Client: The target is a CoA-binding protein from Actinomycetota: MESLKDKNKTIALVGASNDPTKYGNKILLNLKSKGFNVVPINNKEEEIDGSPSYRSVTDIKDCPSIINFVVPPNIGIEITKDLVEKGYDNFWYQPGAESEEISNYLKEQGKNYIDDQCIMVVAK

The starting design is a 93-residue minibinder: DITKEALKEARKLIIEIMKNATGEGVLVYVFKEVKKLIKEIYKDEKNYWYMMPAEIYEKDGKKYLIIPVKINGVEIKLKFEIDENGRYILVEQ

The predicted pose of the binder on its target:
Amino acid sequence: MESLKDKNKTIALVGASNDPTKYGNKILLNLKSKGFNVVPINNKEEEIDGSPSYRSVTDIKDCPSIINFVVPPNIGIEITKDLVEKGYDNFWYQPGAESEEISNYLKEQGKNYIDDQCIMVVAK
Amino acid sequence: DITKEALKEARKLIIEIMKNATGEGVLVYVFKEVKKLIKEIYKDEKNYWYMMPAEIYEKDGKKYLIIPVKINGVEIKLKFEIDENGRYILVEQ
């Protein structure tokens, strides 16, 4: 929540897509239109909406203030575990990307997360 | 078809919740209750994937809330006008 007050901070969008029928595309465009610095994370594409896409959050030079997930939870849990082991924090799961497995793991690891809010509503 | 029935039930639930709601905080409750409903219908989280990427926008001086519900690739969208008191008025389709 507080991270959304400074639009210069990086939001990593895990599951960003060039496919306009996918919510990873809609979220990317919505946040960019509001002036947020959104870095697309997708392991199959080199460019998304004219921006360089990175295969992993670990490839971004800046430490993201928010890691936003729009992937199925069975994919998200593995990415989450990897990022937690590497010291990342401030996880945000879109409605449908969350699970009890993910939240229980993050609680156990003492990480900050949001799993009950849509970033397109909260971000102004 | 189980997905169509789940979407019908989700629509009914969202409309009922929003009828007496004010402000954006109600969306936390909407997401929680719809998640619970879908889980009860499908029984096992392995049987479905859902998404609800809600969005608020303004057009011609009016505010709107869009709540899509997508389950296993099938989507419905609910649209509400937001009045000056933060109440939600369903936009019939």

Where do they meet?

Consultant: The binder's second helix lies against target Pro95, Glu98, Asp116 to Cys118, Val121 and Lys124. Binder Trp49, in a loop, reaches target Val71, Pro72 and Gly96, while the binder's strands meet target Pro95 and gather around target Tyr23. Every structure and outcome here is computed rather than measured. Each candidate is compared with the baseline, the best design so far.

Client: Binder Pro68, in the second strand, only grazes target Tyr23. Is the Pro68→Trp candidate worse at binding than the start?

Consultant: No, it is predicted to be far better, and becomes the baseline. Trp68 rests against target Tyr23 and Lys26. Binder Lys70 gains a hydrogen bond to the target Thr21 backbone and binder Glu75 settles against Tyr23, though binder Glu55 loses its salt bridge to Lys26. The added contact may help, as may removing proline, which lacks the backbone NH used in strand pairing.

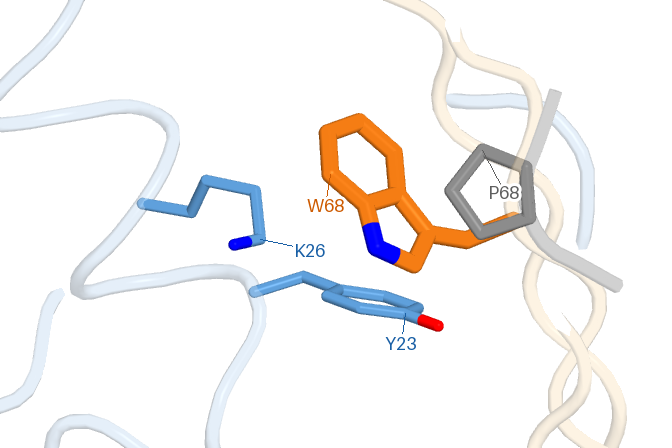
Pro68→Trp, with the old side chain gray, the new one orange, and target Tyr23 and Lys26 blue. In every panel, a dashed line is a polar contact in that particular model; the description keeps to bonds found in a majority of the models.

Client: Binder Pro53, in the first strand, leans on target Tyr23. Verdict on Pro53→Ala?

Consultant: Beneficial in the predictions, so it is kept. Alanine preserves the Tyr23 contact, which suggests that the benefit comes from a backbone better suited to a strand.

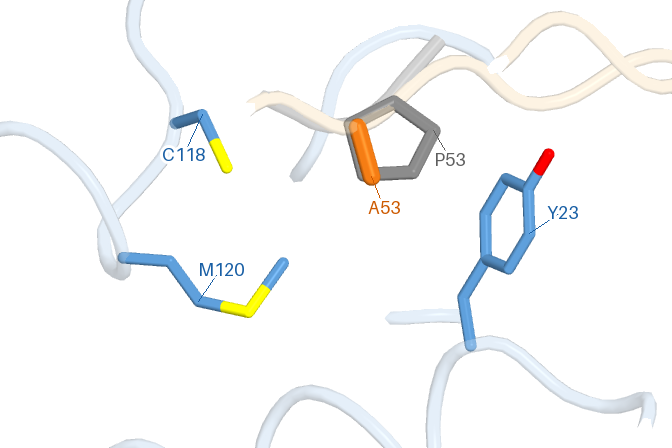
Pro53→Ala beside target Tyr23, Cys118 and Met120.

Client: Binder Lys70, in the second strand, touches target Tyr23 and hydrogen-bonds to the Thr21 backbone. Is Lys70→Trp an upgrade?

Consultant: No, more of a predicted sidegrade, so lysine stays. Tryptophan keeps the Tyr23 contact but gives up the hydrogen bond. New contacts from binder Trp49 to target Val71 and binder Met51 to target Pro95 may compensate.

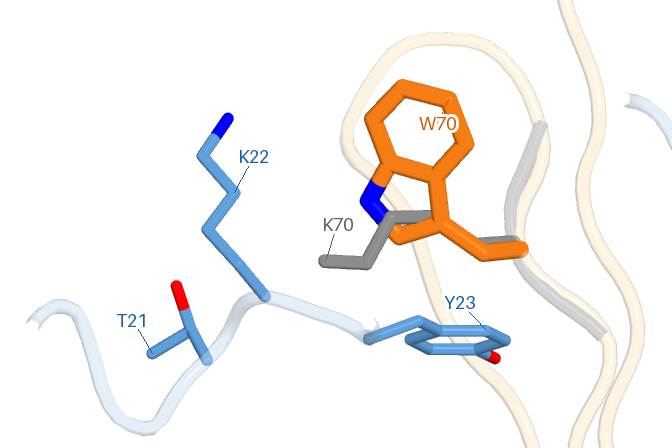
Lys70→Trp beside target Thr21, Lys22 and Tyr23.

Client: Binder Leu27, in the second helix, sits against target Val121. Is the Leu27→Lys candidate worse than the baseline?

Consultant: Yes, it is predicted to bind worse, and is dropped. Lysine still reaches Val121, but binder Glu24 loses its hold on target Val121 and Lys124. A charge probably suits this hydrophobic spot poorly and unsettles the helix's other contacts.

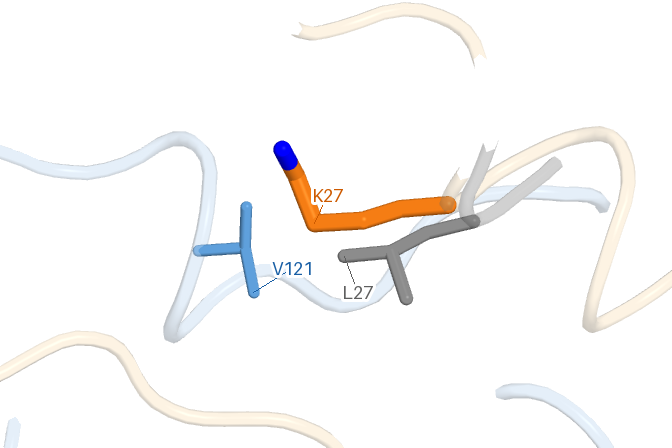
Leu27→Lys beside target Val121.

Client: Binder Ala54, in the first strand, brushes target Cys118, Met120 and Val121, while binder Lys70 meets target Thr21 and Tyr23. Verdict on Ala54→Ser with Lys70→Glu?

Consultant: Detrimental, as modelled, and neither is kept. Serine makes the same faint contacts, while glutamate keeps Tyr23 and loses the Thr21 bond. Tryptophan loses that bond without penalty, so the negative charge or the polar serine seems a likelier cause, but the two cannot be separated.

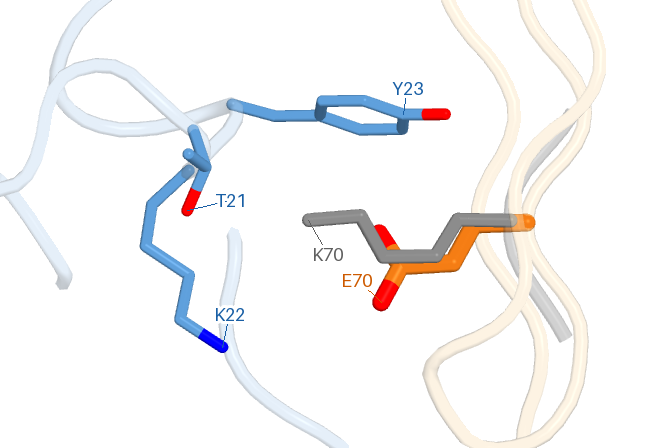
Lys70→Glu beside target Thr21, Lys22 and Tyr23.

Client: Binder Ala54 only lightly touches that patch around target Val121. Is Ala54→Ile an upgrade?

Consultant: No, a predicted downgrade, so alanine stays. Isoleucine presses against Val121, but binder Glu24 loses its contact there. Although other contacts appear elsewhere, the branched side chain may crowd the place where the binder's helix meets the target.

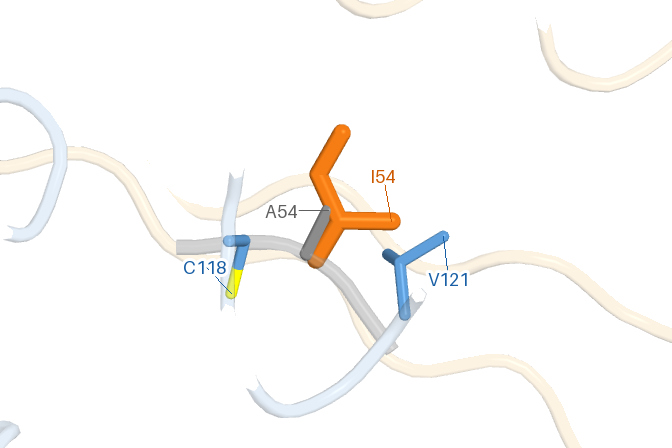
Ala54→Ile beside target Cys118 and Val121.

Client: Binder Lys32, in the second helix, just reaches target Asp116. Does Lys32→Tyr make binding worse?

Consultant: No, it is predicted to be equivalent, and the baseline stands. Tyrosine finds no lasting contact with the target, so this position seems peripheral.

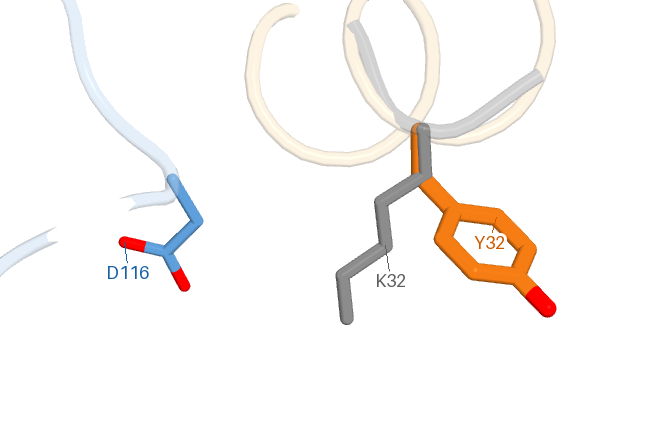
Lys32→Tyr near target Asp116.

Client: In the first strand, binder Tyr50 touches target Gly96 and hydrogen-bonds to Glu98, while binder Met51 contacts target Tyr23, Val70, Gly96 and Ala97. Verdict on Tyr50→Ala with Met51→Gln?

Consultant: Beneficial by prediction, and both enter the baseline. Ala50 only skims Gly96, and Gln51 retains just Tyr23. Binder Trp49 regains target Val71, while binder Glu55 loses its bond to target Asn30. Less bulk may let Trp49 settle, but the contacts do not really explain the gain, and neither edit can be credited alone.

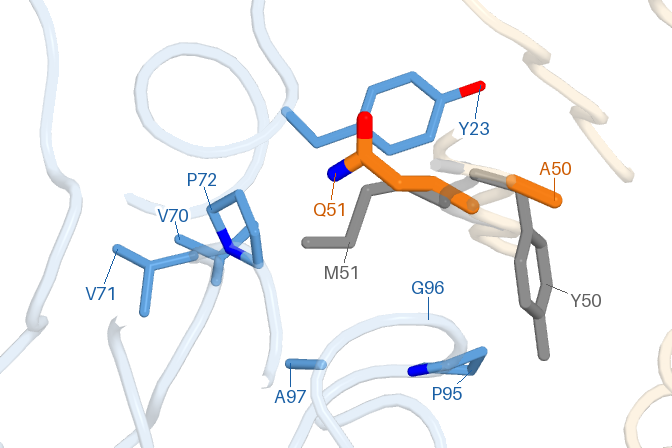
Tyr50→Ala and Met51→Gln among target Tyr23, Val70 to Pro72, and Pro95 to Ala97.

Client: Binder Trp49 now lies across target Val70, Val71 and Pro72 and hydrogen-bonds to the Gly96 backbone. Binder Trp68 covers target Tyr23 and Lys26. Is Trp49→Gly with Trp68→Tyr an upgrade?

Consultant: No, a computed downgrade, and both tryptophans stay. Tyr68 keeps the same partners, whereas Gly49 has no stable contact. Losing the Trp49 ring, which offers both a hydrophobic face and a hydrogen-bond donor, is the likelier cause, though the pair does not prove it.

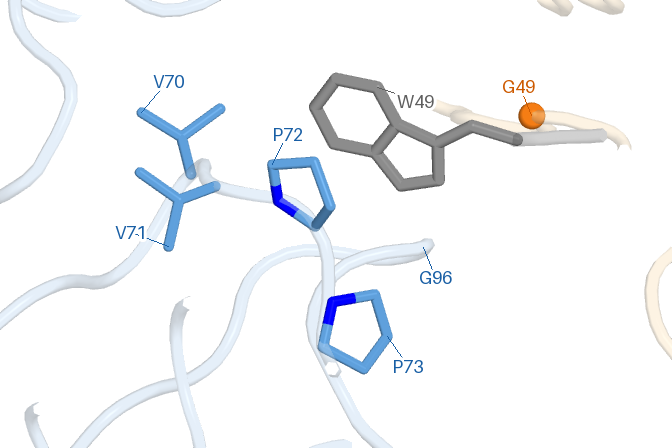
Trp49→Gly beside target Val70 to Pro73 and Gly96.

Client: Binder Glu55, in the first strand, now only brushes target Asn30 and Val121. Is the Glu55→Asp candidate worse?

Consultant: No, it is modelled as equivalent, and is not adopted. The shorter acid hydrogen-bonds to Asn30 and forms a salt bridge with target Lys34, while binder Glu24 slips off Val121. Such polar pairs may gain little over their interactions with water.

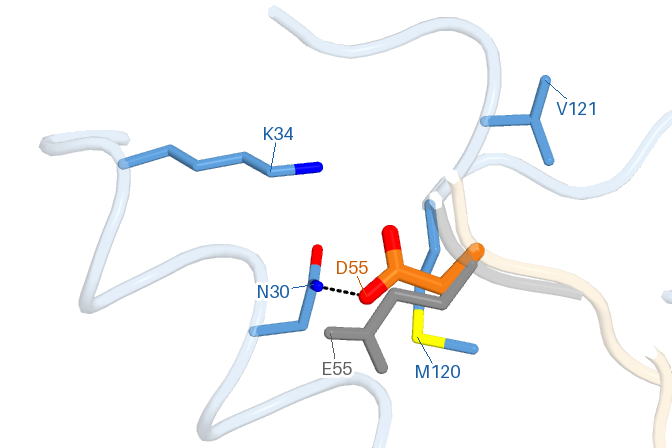
Glu55→Asp beside target Asn30, Lys34, Met120 and Val121.

Client: Binder Val28, in the second helix, rests on target Asp116. Verdict on Val28→Arg?

Consultant: Neutral in the predictions, so valine stays. Arginine adds a salt bridge to Asp116 and touches target Gln117, but the cost of immobilizing a long, well-hydrated side chain may cancel the benefit.

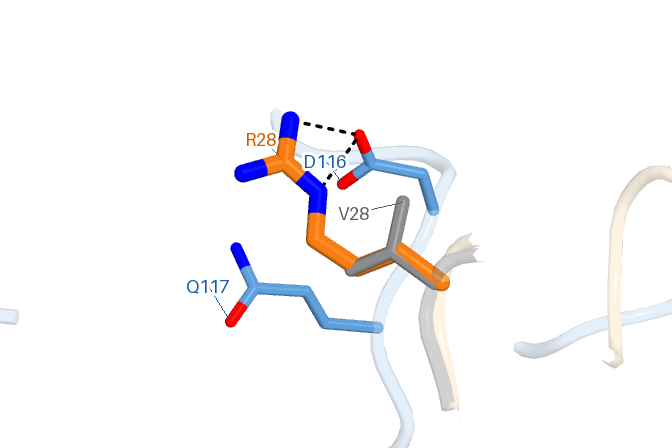
Val28→Arg beside target Asp116 and Gln117.

Client: Binder Phe31, in the second helix, nestles against target Pro95, Gln117 and Cys118. Binder Met52, in the first strand, bonds backbone to backbone with Pro95. Is Phe31→Glu with Met52→Tyr an upgrade?

Consultant: No, a large predicted downgrade, and both are dropped. Tyr52 keeps the backbone bond and also leans on Pro95. Glu31 retains only Pro95, and binder Glu24, Val28 and Lys35 all lose packing. Replacing an aromatic ring with a charge plausibly loosens the helix, although the tyrosine may contribute.

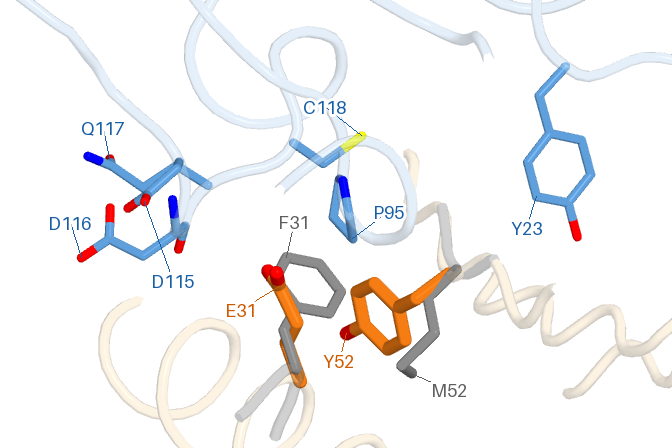
Phe31→Glu and Met52→Tyr among target Tyr23, Pro95 and Asp115 to Cys118.

Client: Binder Trp68 lies against target Tyr23 and Lys26. Is the Trp68→Gly candidate worse than the baseline?

Consultant: No, predicted binding is equivalent, and tryptophan stays. The side-chain packing disappears, but the glycine backbone hydrogen-bonds to Tyr23 and binder Glu55 bonds to target Asn30 again. Binder Lys77 also comes near the like-charged target Lys26. With the ring dispensable here, the earlier gain may owe much to removing proline.

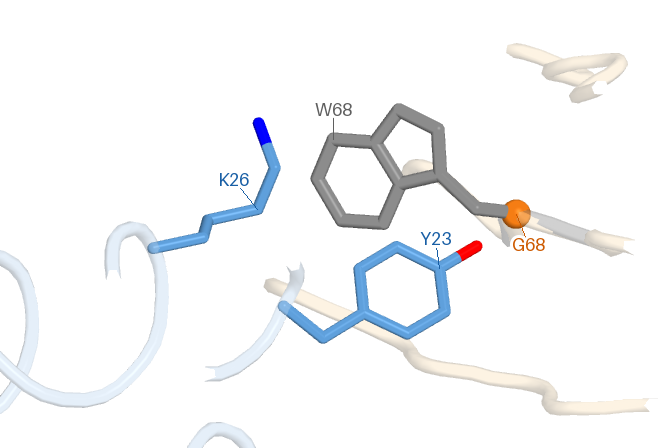
Trp68→Gly beside target Tyr23 and Lys26.

Client: Back to binder Phe31, against target Pro95, Gln117 and Cys118. Verdict on Phe31→Tyr?

Consultant: Neutral, as computed, so phenylalanine remains. Tyrosine has the same partners, suggesting that the ring does the work and the hydroxyl is merely tolerated.

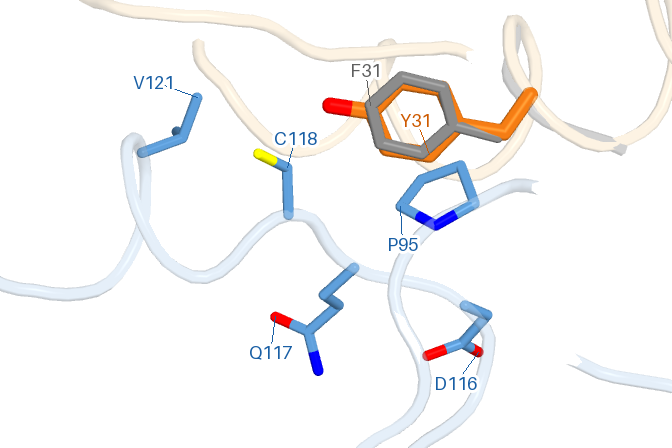
Phe31→Tyr beside target Pro95, Asp116 to Cys118, and Val121.

Client: In the first strand, binder Gln51 touches target Tyr23, and binder Ala54 skims target Cys118, Met120 and Val121. Is Gln51→Tyr with Ala54→Leu an upgrade?

Consultant: No, it is modelled as a large downgrade, and neither is kept. Tyr51 adds contacts with target Val70 and Gly96, including a hydrogen bond to the Val70 backbone. Leu54 makes no firmer contact than alanine, and binder Glu24 loses Val121, as it does with isoleucine at 54. Crowding there is a plausible cause, but the bulkier tyrosine may share the blame.

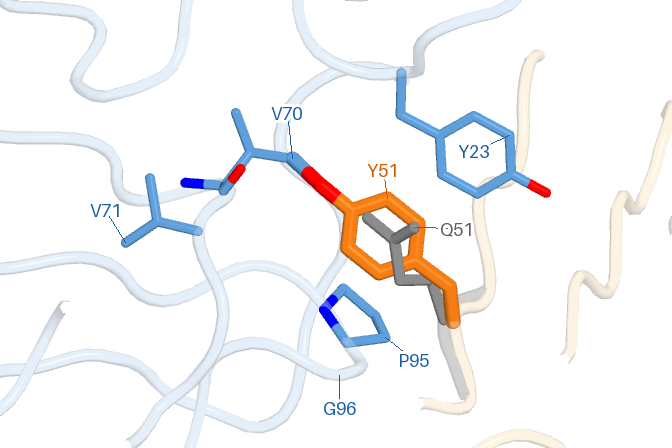
Gln51→Tyr among target Tyr23, Val70, Val71, Pro95 and Gly96.

Client: Binder Glu24, in the second helix, touches target Val121 and forms a salt bridge with Lys124. Is the Glu24→Gln candidate worse than the baseline?

Consultant: No, it is predicted to be equivalent, and glutamate stays. Glutamine keeps Val121 and hydrogen-bonds to Lys124, so reach and polarity seem to matter more than charge.

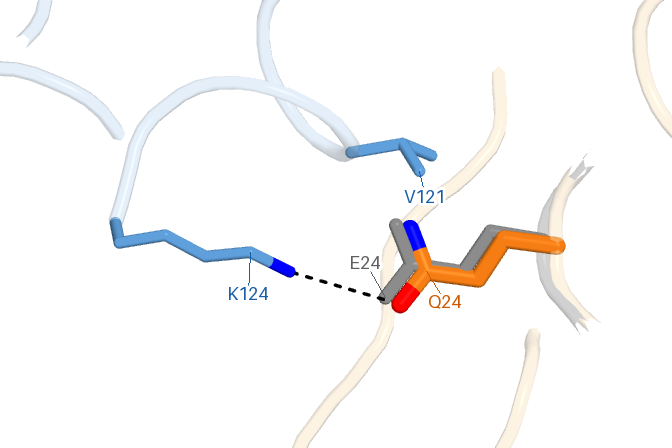
Glu24→Gln beside target Val121 and Lys124.

Client: Binder Arg87, in the fourth strand, has no lasting contact with the target. Verdict on Arg87→Lys?

Consultant: Neutral by prediction, so arginine remains. Lysine does not engage the target either, and trading one positive side chain for another away from the interface probably changes little.

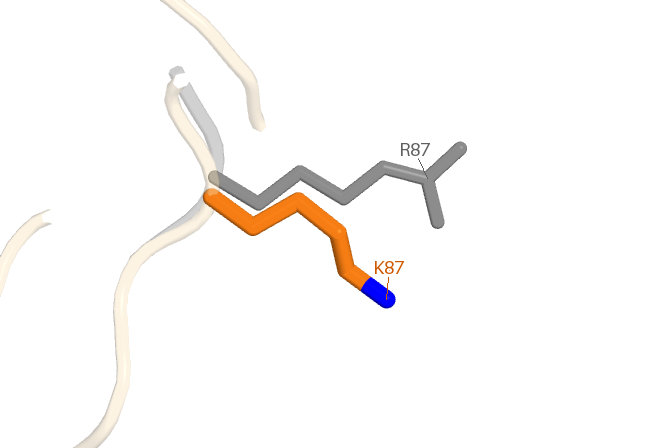
Arg87→Lys, with no target residue near enough to be drawn.

Client: Binder Leu27 sits against target Val121, while binder Glu75, in the third strand, rests on target Tyr23 and hydrogen-bonds to it. Is Leu27→Ile with Glu75→Trp an upgrade?

Consultant: No, a computed downgrade, and both are dropped. Ile27 still meets Val121, but Trp75 loses touch with the target, and binder Glu24, Phe31 and Lys35 each give up a contact. The cause could be the lost hold on Tyr23, or isoleucine's branching near the backbone, which suits a helix less well. This candidate cannot distinguish them.

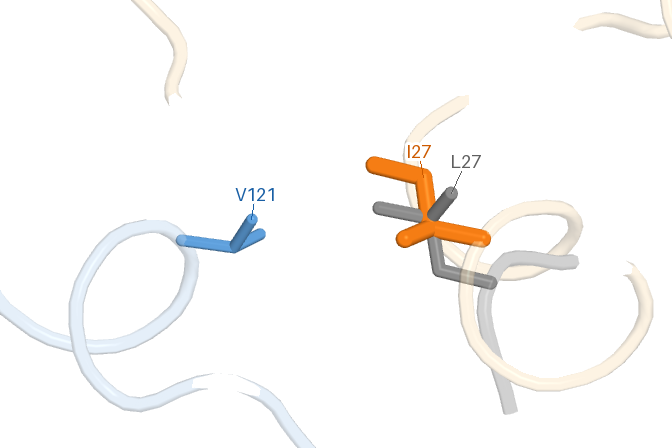
Leu27→Ile beside target Val121.

Client: Binder Ala53, in the first strand, leans on target Tyr23. Does Ala53→Leu make binding worse?

Consultant: No, predicted binding is equivalent, and alanine stays. Leucine keeps Tyr23 and also reaches target Lys26, Ile27, Cys118 and Met120. There appears to be room, yet filling it brings no clear benefit, which fits the idea that losing proline is what matters here.

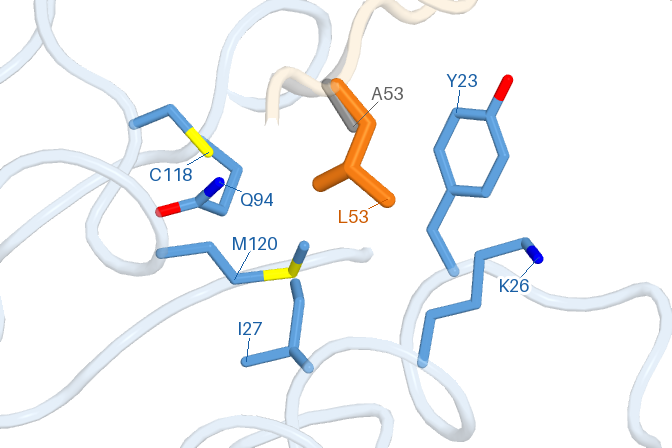
Ala53→Leu among target Tyr23, Lys26, Ile27, Gln94, Cys118 and Met120.

Client: Which design is best overall?

Consultant: The one carrying Pro68→Trp, Pro53→Ala, Tyr50→Ala and Met51→Gln. It is predicted to bind far better than the start, and its interface is modelled with confidence.

Its sequence is: DITKEALKEARKLIIEIMKNATGEGVLVYVFKEVKKLIKEIYKDEKNYWAQMAAEIYEKDGKKYLIIWVKINGVEIKLKFEIDENGRYILVEQ

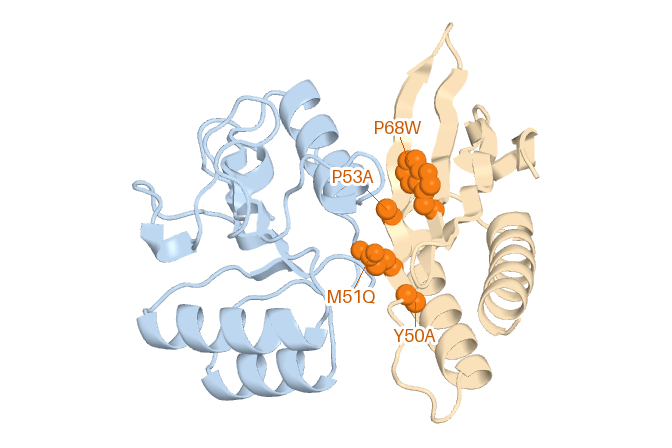
The whole final complex, with the target pale blue, the binder pale orange, and the side chains that differ from the start as orange spheres.

Client: So what does this target want from a binder?

Consultant: Along the binder's helix, the predictions favor leucine at 27 against target Val121 and an aromatic ring at 31 against target Pro95, Gln117 and Cys118. Binder position 24 can be glutamate or glutamine, either of which reaches target Lys124. In the loop, they favor binder Trp49 lying across target Val70 to Pro72.

In the binder's strands, they favor removing proline at 53 and 68, where both small and large replacements serve, along with alanine at 50 paired with glutamine at 51, and alanine at 54. The backbone of binder Met52 holds target Pro95, while lysine or tryptophan at binder position 70 and glutamate at 75 help surround target Tyr23.

They argue against a positive charge at binder position 27 and bulk at 54. With less certainty, because those edits come in pairs, they also disfavor an acid at 31 or 70, glycine at 49 and tryptophan at 75. Extra salt bridges from 28 or 55 bring no predicted gain, so more contacts alone are a poor guide to a better design.